The target was a C2 NT-type domain-containing protein from commelinids.

Target sequence: MFKLHRYRSDRFGEKVEFKLSNLQAVKVPRGWDKLLLSIVSVESGKTIARTGRATVRSGNCQWTETESIWVSQDDASKELEECRFKIVVSPASSRSVVIGEVTLNLADYLSSGETGPLLLPLKKCDSGTTLQVKITRLSKKISLTRF

Starting antibody Fv, each chain numbered sequentially: VH: EVQLQQSGAELVKPGASVKLSCTASGFTITGYVMHWVKQRPEQGLEWIGRINPESGNTKYDPKFQGKATITADTSSNTAYLQLSSLTSEDTAVYYCARLMGEYYWGQGTTLTVSS VL: DIVLTQSQKFMSTSVGDRVSVTCKASQNVEGFFAWYQQKPGQSPKALIYSALNRQSGVPDRFTGSGSGTDFTLTISNVQSEDLAEYFCQQKFSKIVTFGGGTKLEIK

This is the structural model for those sequences.
């Protein structure tokens, strides 16, 4: 096995998996056919996950897949309030277009075994579009890669 | 059943220090950020700060920097608030809280600073 | 600090009515917003978290609405046990702040 070791001596740690499921947007503005969600790290600005496209029906858009977000233990332990991610709703035809977005702090769910579906009001939209999501924390240990 | 049990009422003299405790049952504090809040009738709820008991990292409202010290003892499942150089302005009810997952508050500890 | 303003310090209502408690944030707090109930002699109890989401065990007659800077707690079909003070809270910033409270009187 090749050793993957960053020269700058990155801290090693466990990764925590969060599973986002029951993804649904409601009160979607008229005129959109298919939407996708992008999950963006607030700290890095990097898109870390993206759904497939889902069709808008009567202002509702539901993604049947689940998305996993892997958060390193180092990031989670920096200060639990630093695990912020944006969920960005975009047309499938143009990901640079933002229909709405919301910030989520996954640190709020590190020790919770459960959420019911959360309702998250989106900003940057004028129609009251709301995102529904269920967040499940999974205990997952990822071994450090060695030589 | 999740509970936060706080230490009993305190009557102390100005200039002294006091250490208030908050013991959790029904969960292990190492998985949560623990908060401390001050309440006075005329000033409402004032957030003091919080601790990550696993790492020991703290954050304080600047108004309480130097006044408050928050610590935790994971072996006893207890968070602590130490208040120093007490004055009459420190007379209040002090709450500990878990504001993560479901939210839980302790019953409060009344601190009276009087000569 | 993010200032939360509850413009009405006191409100009066009757059993069976609908009442709305409002809270305005000095800047956008997105969905990092909660509502509390505090009865005399008791600690605060959370009603609503993440702006819109009812804490388990809280009756359906309590609903949160709003986003950004303007938030509302609505109590429908008010009951006599709803006599309490209601506080808003934000944790968008690293410094948690609370509203000044609204005392609800039931006649």
């Amino acid at each position: 096995m090749f050793k993957l070791h960053r020269y700058r001596s990155d801290r090693f740690g466990e990764k925590v998996e969060f599973k986002l499921s029951n993804l649904q947007a409601v009160k979607v503005p008229r005129g959109w056919d298919k939407l996708l969600l992008s999950i963006v790290s607030v700290e890095s600005g990097k898109t870390i996950a993206r759904t497939g496209r889902a069709t808008v029906r009567s202002g509702n858009c539901q993604w049947t897949e689940t998305e996993s977000i892997w958060v390193s233990q180092d990031d989670a332990s920096k200060e639990l309030e630093e695990c912020r991610f944006k969920i960005v709703v975009s047309p499938a035809s143009s990901r640079s277009v933002v229909i709405g977005e919301v910030t989520l702090n996954l640190a709020d769910y590190l020790s919770s075994g459960e959420t019911g579906p959360l309702l998250l009001p989106l900003k940057k939209c004028d129609s009251g579009t709301t995102l529904q999501v269920k967040i499940t924390r999974l205990s997952k240990k990822i071994s450090l890669t060695r030589f | 059943e999740v509970q936060l049990q706080q230490s009993g009422a305190e009557l102390v003299k100005p200039g002294a220090s006091v250490k208030l405790s908050c013991t959790a049952s029904g969960f292990t504090i190492t998985g949560y950020v623990m908060h401390w809040v001050k309440q006075r009738p005329e000033q409402g709820l004032e957030w003091i700060g919080r601790i990550n008991p696993e790492s020991g990292n703290t954050k304080y409202d600047p108004k309480f920097q130097g006044k408050a010290t928050i610590t935790a003892d994971t072996s006893s499942n207890t968070a602590y608030l130490q208040l120093s150089s007490l004055t009459s302005e420190d007379t209040a009810v002090y709450y500990c809280a878990r504001l993560m997952g479901e939210y839980y508050w302790g019953q409060g500890t009344t601190l009276t600073v009087s000569s | 600090d993010i200032v939360l303003t509850q413009s009405q310090k006191f409100m009066s209502t009757s059993v069976g009515d609908r009442v709305s408690v409002t809270c305005k944030a000095s800047q956008n707090v997105e969905g990092f917003f909660a509502w509390y109930q505090q009865k005399p002699g008791q600690s605060p109890k959370a009603l609503i978290y993440s702006a819109l989401n009812r804490q388990s065990g809280v009756p359906d007659r309590f609903t949160g609405s709003g986003s950004g800077t303007d938030f509302t707690l609505t109590i429908s079909n008010v009951q006599s046990e709803d006599l309490a003070e209601y506080f808003c809270q934000q944790k968008f910033s690293k410094i948690v702040t609370f509203g000044g409270g609204t005392k609800l009187e039931i006649k």

All structures and outcomes described here were computed, and none was checked by experiment.

The first round put tyrosine in place of light-chain Phe92 and serine in place of light-chain Lys94, and predicted binding was essentially unchanged. Position 92 still hydrogen-bonded to target Arg84 through its backbone, and position 94 still only grazed target Glu81. The starting design remained the template, the best design so far and the base for further changes.

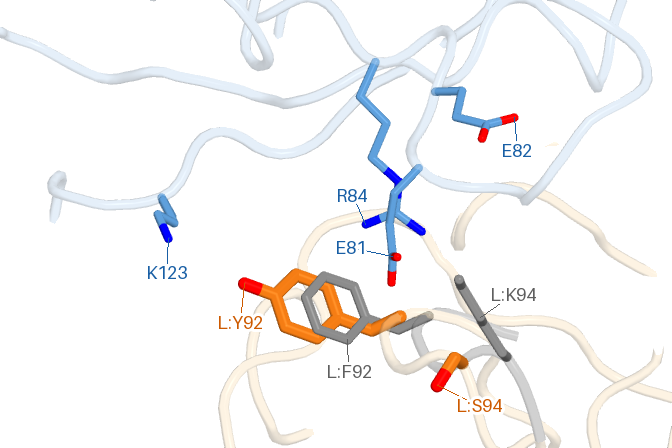
Light-chain Tyr92 and Ser94 (orange) over the old side chains (gray), with target Glu81, Glu82, Arg84 and Lys123 (blue). In every panel, a dashed line is a polar contact in that particular model; the text follows the consensus of the predictions, so the two can differ.

With serine in place of both heavy-chain Gly31 and light-chain Phe92, predicted binding was sharply reduced. The original residues had made backbone hydrogen bonds to target Ser111 and Arg84, respectively. Serine could in principle make both, so those contacts did not explain the loss, and the variant's pose was too uncertain to help.

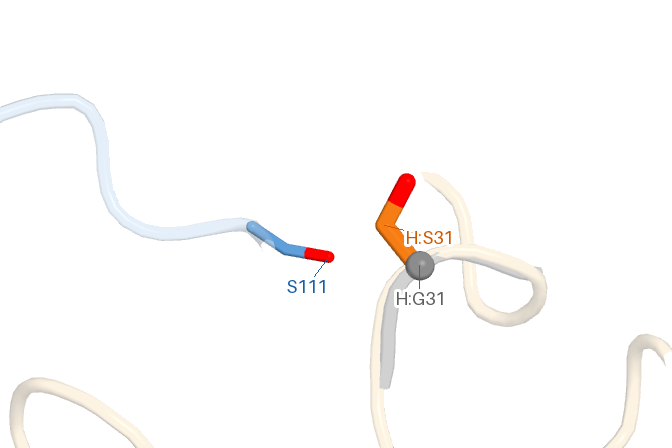
Serine in place of heavy-chain Gly31, laid onto the template's pose, with target Ser111.

Histidine in place of heavy-chain Met100, together with arginine in place of light-chain Ser93, reduced predicted binding. Met100 had rested against target Asp108 and Leu110, whereas Ser93 hardly reached target Glu81. A rigid ring may have fitted less well than flexible methionine, but there was no dependable model of the complex, and either change could have been responsible.

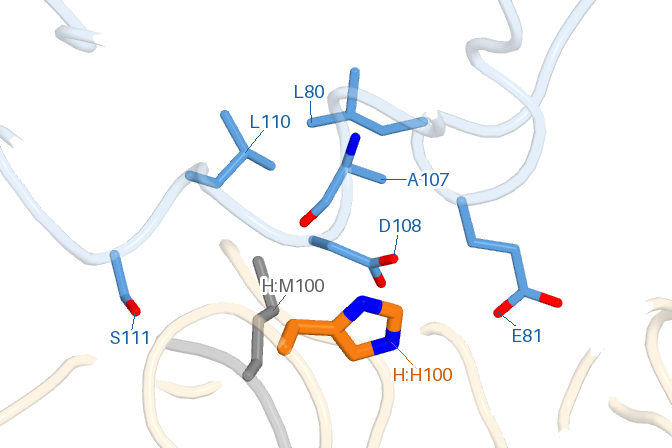
Histidine in place of heavy-chain Met100, with target Leu80, Ala107, Asp108 and Leu110.

Isoleucine in place of light-chain Phe32 greatly reduced predicted binding on its own. The ring had lain across target Arg84 and the strand residues Thr103, Leu104 and Asn105. The new contacts could not be assigned reliably, but a shorter side chain that branches near the backbone probably could not cover that surface.

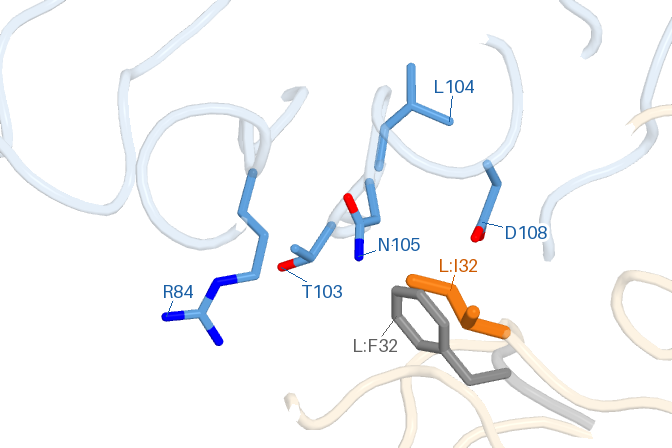
Isoleucine in place of light-chain Phe32, with target Arg84, Thr103, Leu104 and Asn105.

Next came methionine in place of heavy-chain Arg50 and proline in place of light-chain Leu52. Predicted binding was much reduced, with no convincing docked arrangement. Methionine could not keep the arginine's salt bridge to target Glu79, and proline may have distorted the loop that had held leucine against target Leu119 and Pro121.

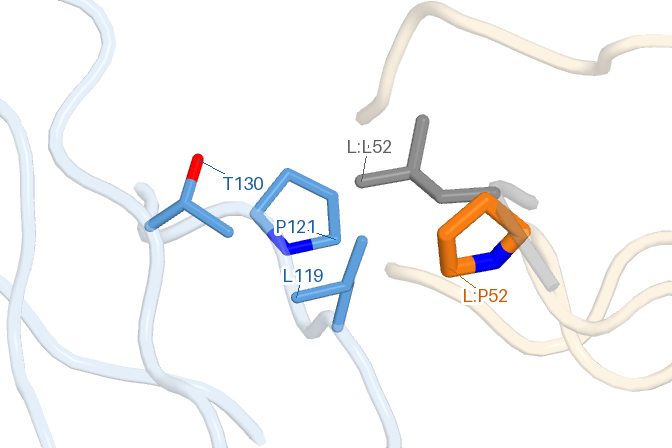
Proline in place of light-chain Leu52, laid onto the template's pose, with target Leu119, Pro121 and Thr130.

Proline in place of light-chain Lys91 and methionine in place of neighbouring Phe92 left predicted binding severely reduced. Lys91 had formed a salt bridge with target Asp108, which proline cannot do. Proline might also have shifted the adjacent backbone away from target Arg84, though the model was too uncertain to show this.

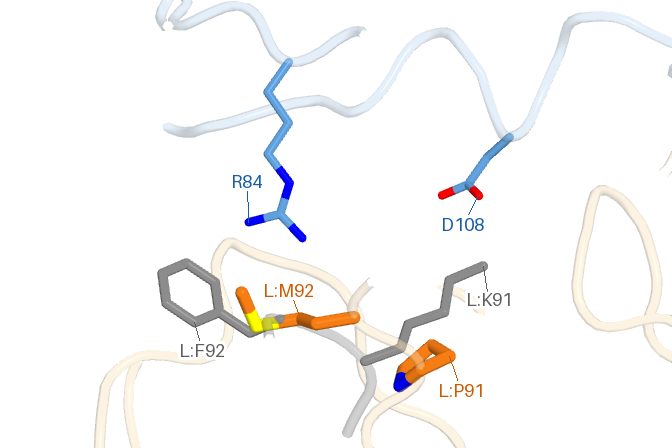
Light-chain Pro91 and Met92 in place of lysine and phenylalanine, laid onto the template's pose, with target Arg84 and Asp108.

When glutamine went in place of heavy-chain Gly31 and phenylalanine in place of light-chain Ala51, predicted binding was strongly reduced. Both small residues had sat close to the target, glycine at Ser111 and alanine at Pro121. Crowding at either site was plausible, but the variant could not be placed with confidence.

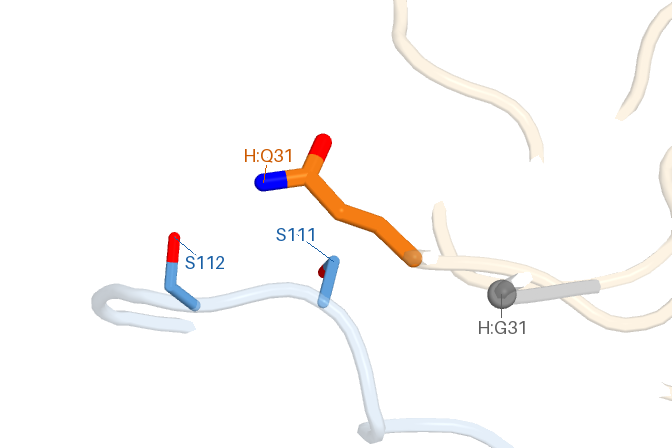
Glutamine in place of heavy-chain Gly31, with target Ser111 and Ser112.

Another round combined serine in place of heavy-chain Gly31 with threonine in place of light-chain Ser50, and predicted binding was reduced. Gly31 had bonded to target Ser111, while Ser50 had only brushed target Tyr109 and Leu119. Even a little extra bulk may have been unwelcome, though no trustworthy pose showed where.

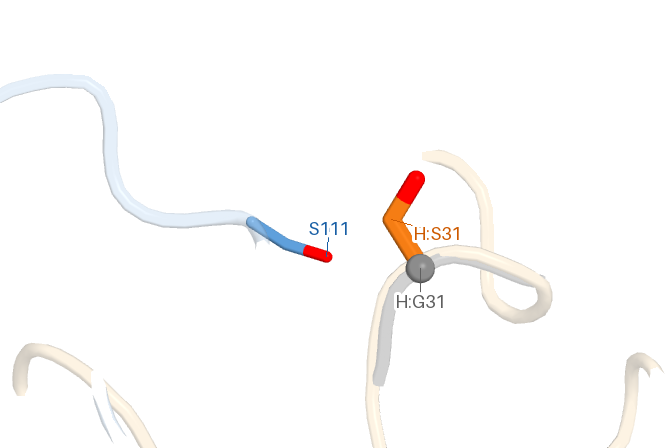
Serine in place of heavy-chain Gly31 beside target Ser111, superimposed on the template's pose.

Asparagine in place of heavy-chain Gly31, paired with lysine in place of heavy-chain Met100, greatly reduced predicted binding. The complex was poorly defined, so nearby target Asp108 evidently did not guarantee the lysine a useful partner. Burying a charge beside target Leu110, or losing glycine's flexibility near target Ser111, could have been costly.

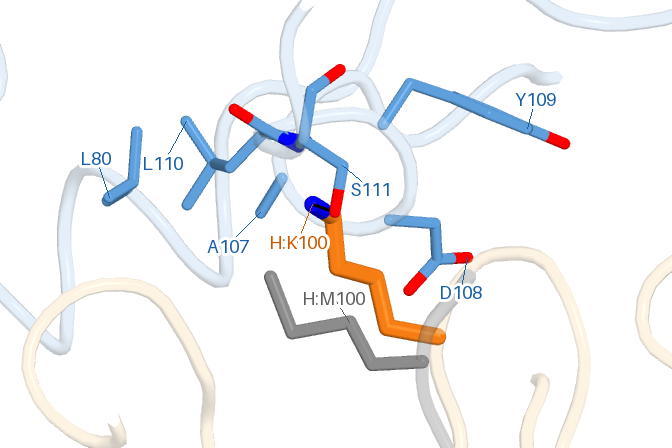
Lysine in place of heavy-chain Met100, with target Leu80, Ala107, Asp108 and Leu110.

With lysine in place of heavy-chain Glu54 and valine in place of light-chain Gly31, predicted binding improved. Neither original residue had made a consistent contact. Lysine now formed a salt bridge with target Asp74, a sensible match for an acidic stretch, and valine made a hydrophobic contact with target Val102. Either could have supplied the gain, and both were carried into the new template.

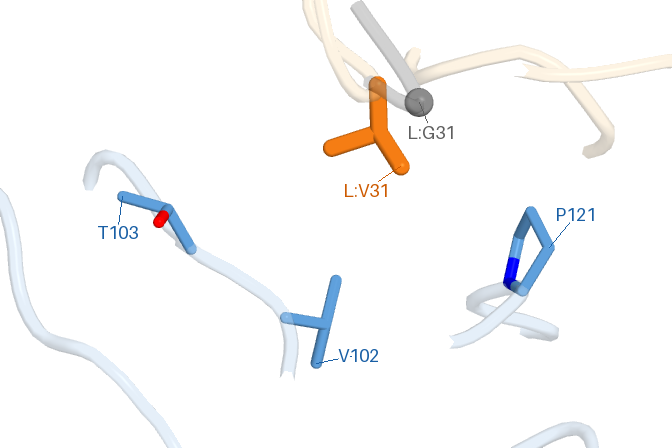
Valine in place of light-chain Gly31, with target Val102, Thr103 and Pro121.

On that template, proline in place of light-chain Glu30 and isoleucine in place of light-chain Ser50 reduced predicted binding steeply. Glu30 had made a hydrogen bond to target Thr103 and a salt bridge to Lys123, and Ser50 by then hydrogen-bonded to target Tyr109. The new pose was unreliable, but neither nonpolar side chain could have supplied those interactions.

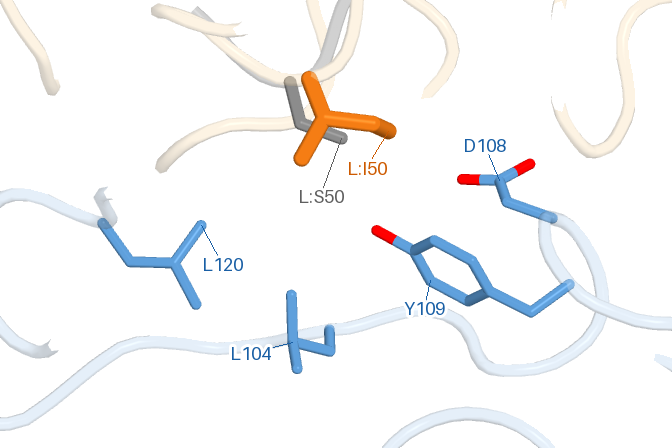
Isoleucine in place of light-chain Ser50, with target Leu104, Asp108, Tyr109 and Leu120.

Isoleucine in place of light-chain Asn53 reduced predicted binding. Asparagine had leaned on target Leu118 and hydrogen-bonded to the backbone of Leu119. Isoleucine touched target Tyr109, Thr115 and Leu118 but gave up that bond, and light-chain Leu52 lost its contact with target Leu119. Broader packing apparently did not compensate.

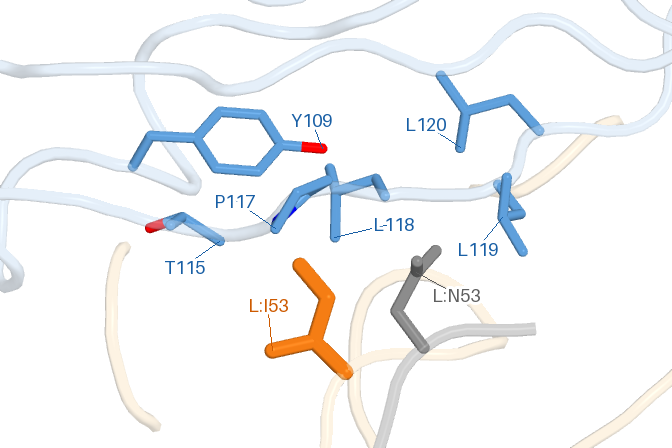
Isoleucine in place of light-chain Asn53, with target Tyr109, Thr115, Leu118 and Leu119.

With methionine in place of the same Asn53, predicted binding was again reduced. Contact with target Leu118 survived, but the hydrogen bond did not. Since a branched and a flexible hydrophobic residue had both fallen short, the amide's bond to the target strand was probably what mattered.

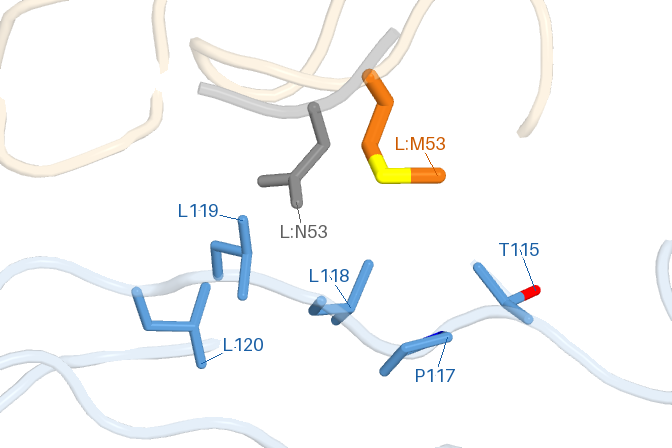
Methionine in place of light-chain Asn53, with target Thr115 and Pro117 through Leu120.

Methionine in place of light-chain Phe32 and histidine in place of light-chain framework residue Tyr49 improved predicted binding. Met32 covered target Arg84, Thr103 and Asn105 and also reached Leu104, which the ring had stopped contacting in the template. Its long, unbranched chain may have followed the strand as isoleucine could not. His49 kept only a trace of tyrosine's contact with target Leu118. Elsewhere, heavy-chain Asn52 gained a hydrogen bond to target Glu81, and light-chain Glu30 lost its bond to target Thr103. Both changes entered the template, their separate contributions unknown.

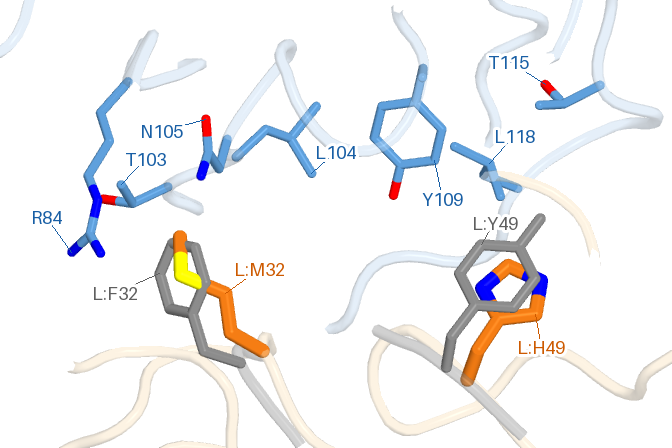
Light-chain Met32 and His49 in place of phenylalanine and tyrosine, with target Arg84, Thr103 through Asn105, and Leu118.

Arginine in place of light-chain Ser50, with glutamate in place of light-chain Leu52, brought a large reduction in predicted binding. Serine had bonded to target Tyr109, and leucine had nestled against target Leu119 and Pro121. No clear pose emerged, but charged side chains seemed ill suited to this largely nonpolar patch.

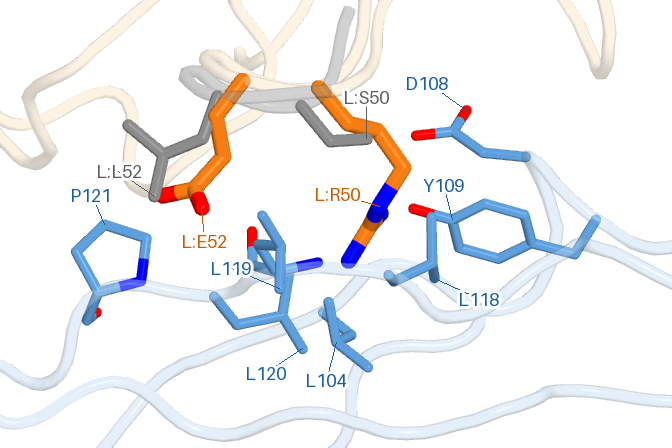
Light-chain Arg50 and Glu52 in place of serine and leucine, laid onto the template's pose, with target Tyr109, Leu119 and Pro121.

Glutamine in place of heavy-chain Met100 improved predicted binding. In the template, methionine had only skimmed target Ala107, Asp108, Leu110 and Ser111. Glutamine settled against Leu110 and hydrogen-bonded to the backbones of target Leu80 and Ala107, while heavy-chain Ser55 gained contact with target Ala76. A neutral amide of methionine's reach seemed to suit these backbone groups, perhaps better than histidine or lysine had in their paired rounds. The change was kept.

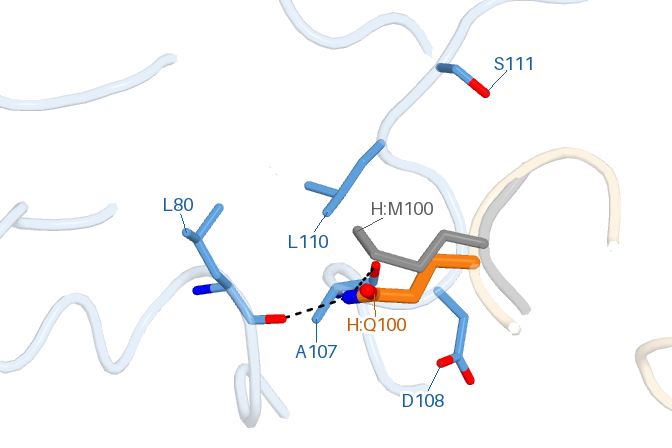
Glutamine in place of heavy-chain Met100, with target Leu80, Ala107, Asp108, Leu110 and Ser111.

That design was the best overall, with predicted binding greatly improved over the start. It carried heavy-chain Lys54 and Gln100 and light-chain Val31, Met32 and His49.

Final sequence: VH: EVQLQQSGAELVKPGASVKLSCTASGFTITGYVMHWVKQRPEQGLEWIGRINPKSGNTKYDPKFQGKATITADTSSNTAYLQLSSLTSEDTAVYYCARLQGEYYWGQGTTLTVSS VL: DIVLTQSQKFMSTSVGDRVSVTCKASQNVEVMFAWYQQKPGQSPKALIHSALNRQSGVPDRFTGSGSGTDFTLTISNVQSEDLAEYFCQQKFSKIVTFGGGTKLEIK

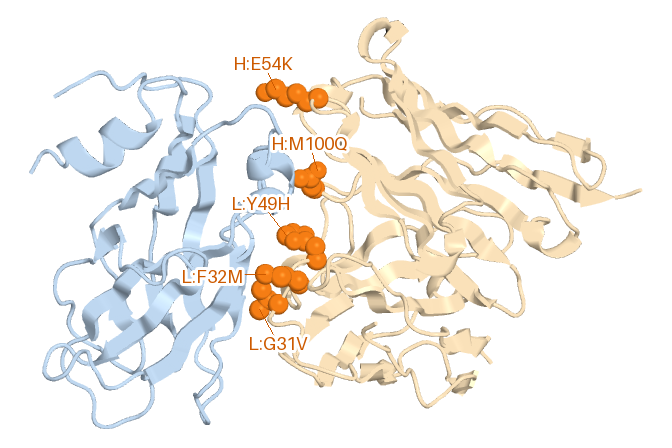
The whole final complex, with the target pale blue, the binder pale orange and the side chains that differ from the start as orange spheres.

On the light chain, the predictions favored nonpolar packing along the target's strands, flanked by specific polar partners. That meant a long, unbranched side chain at 32 over target Arg84 and Thr103 through Asn105, a small hydrophobic one at 31 against target Val102, and leucine at 52 on target Leu119 and Pro121. Around these, Glu30 and Lys91 paired with target Lys123 and Asp108, Ser50 bonded to target Tyr109, and Asn53 held the backbone of target Leu119. Position 92 accepted phenylalanine or tyrosine beside target Arg84.

On the heavy chain, they favored a neutral amide at 100, the only gain traced to a single change, beside Gly101 and its backbone bond to target Asp108. Basic and polar residues suited the target's acidic stretch, although partners shifted: in the final model, Arg50 and Asn52 engaged target Glu81, and Lys54 lay against target Ser77 and Leu80 instead of pairing with Asp74.

The predictions most clearly disfavored isoleucine at light-chain 32 and hydrophobic replacements for light-chain Asn53. Less certainly, because those changes came in pairs, they also argued against prolines in the contacting light-chain loops, removing salt bridges, and enlarging heavy-chain Gly31 or light-chain Ser50 and Ala51.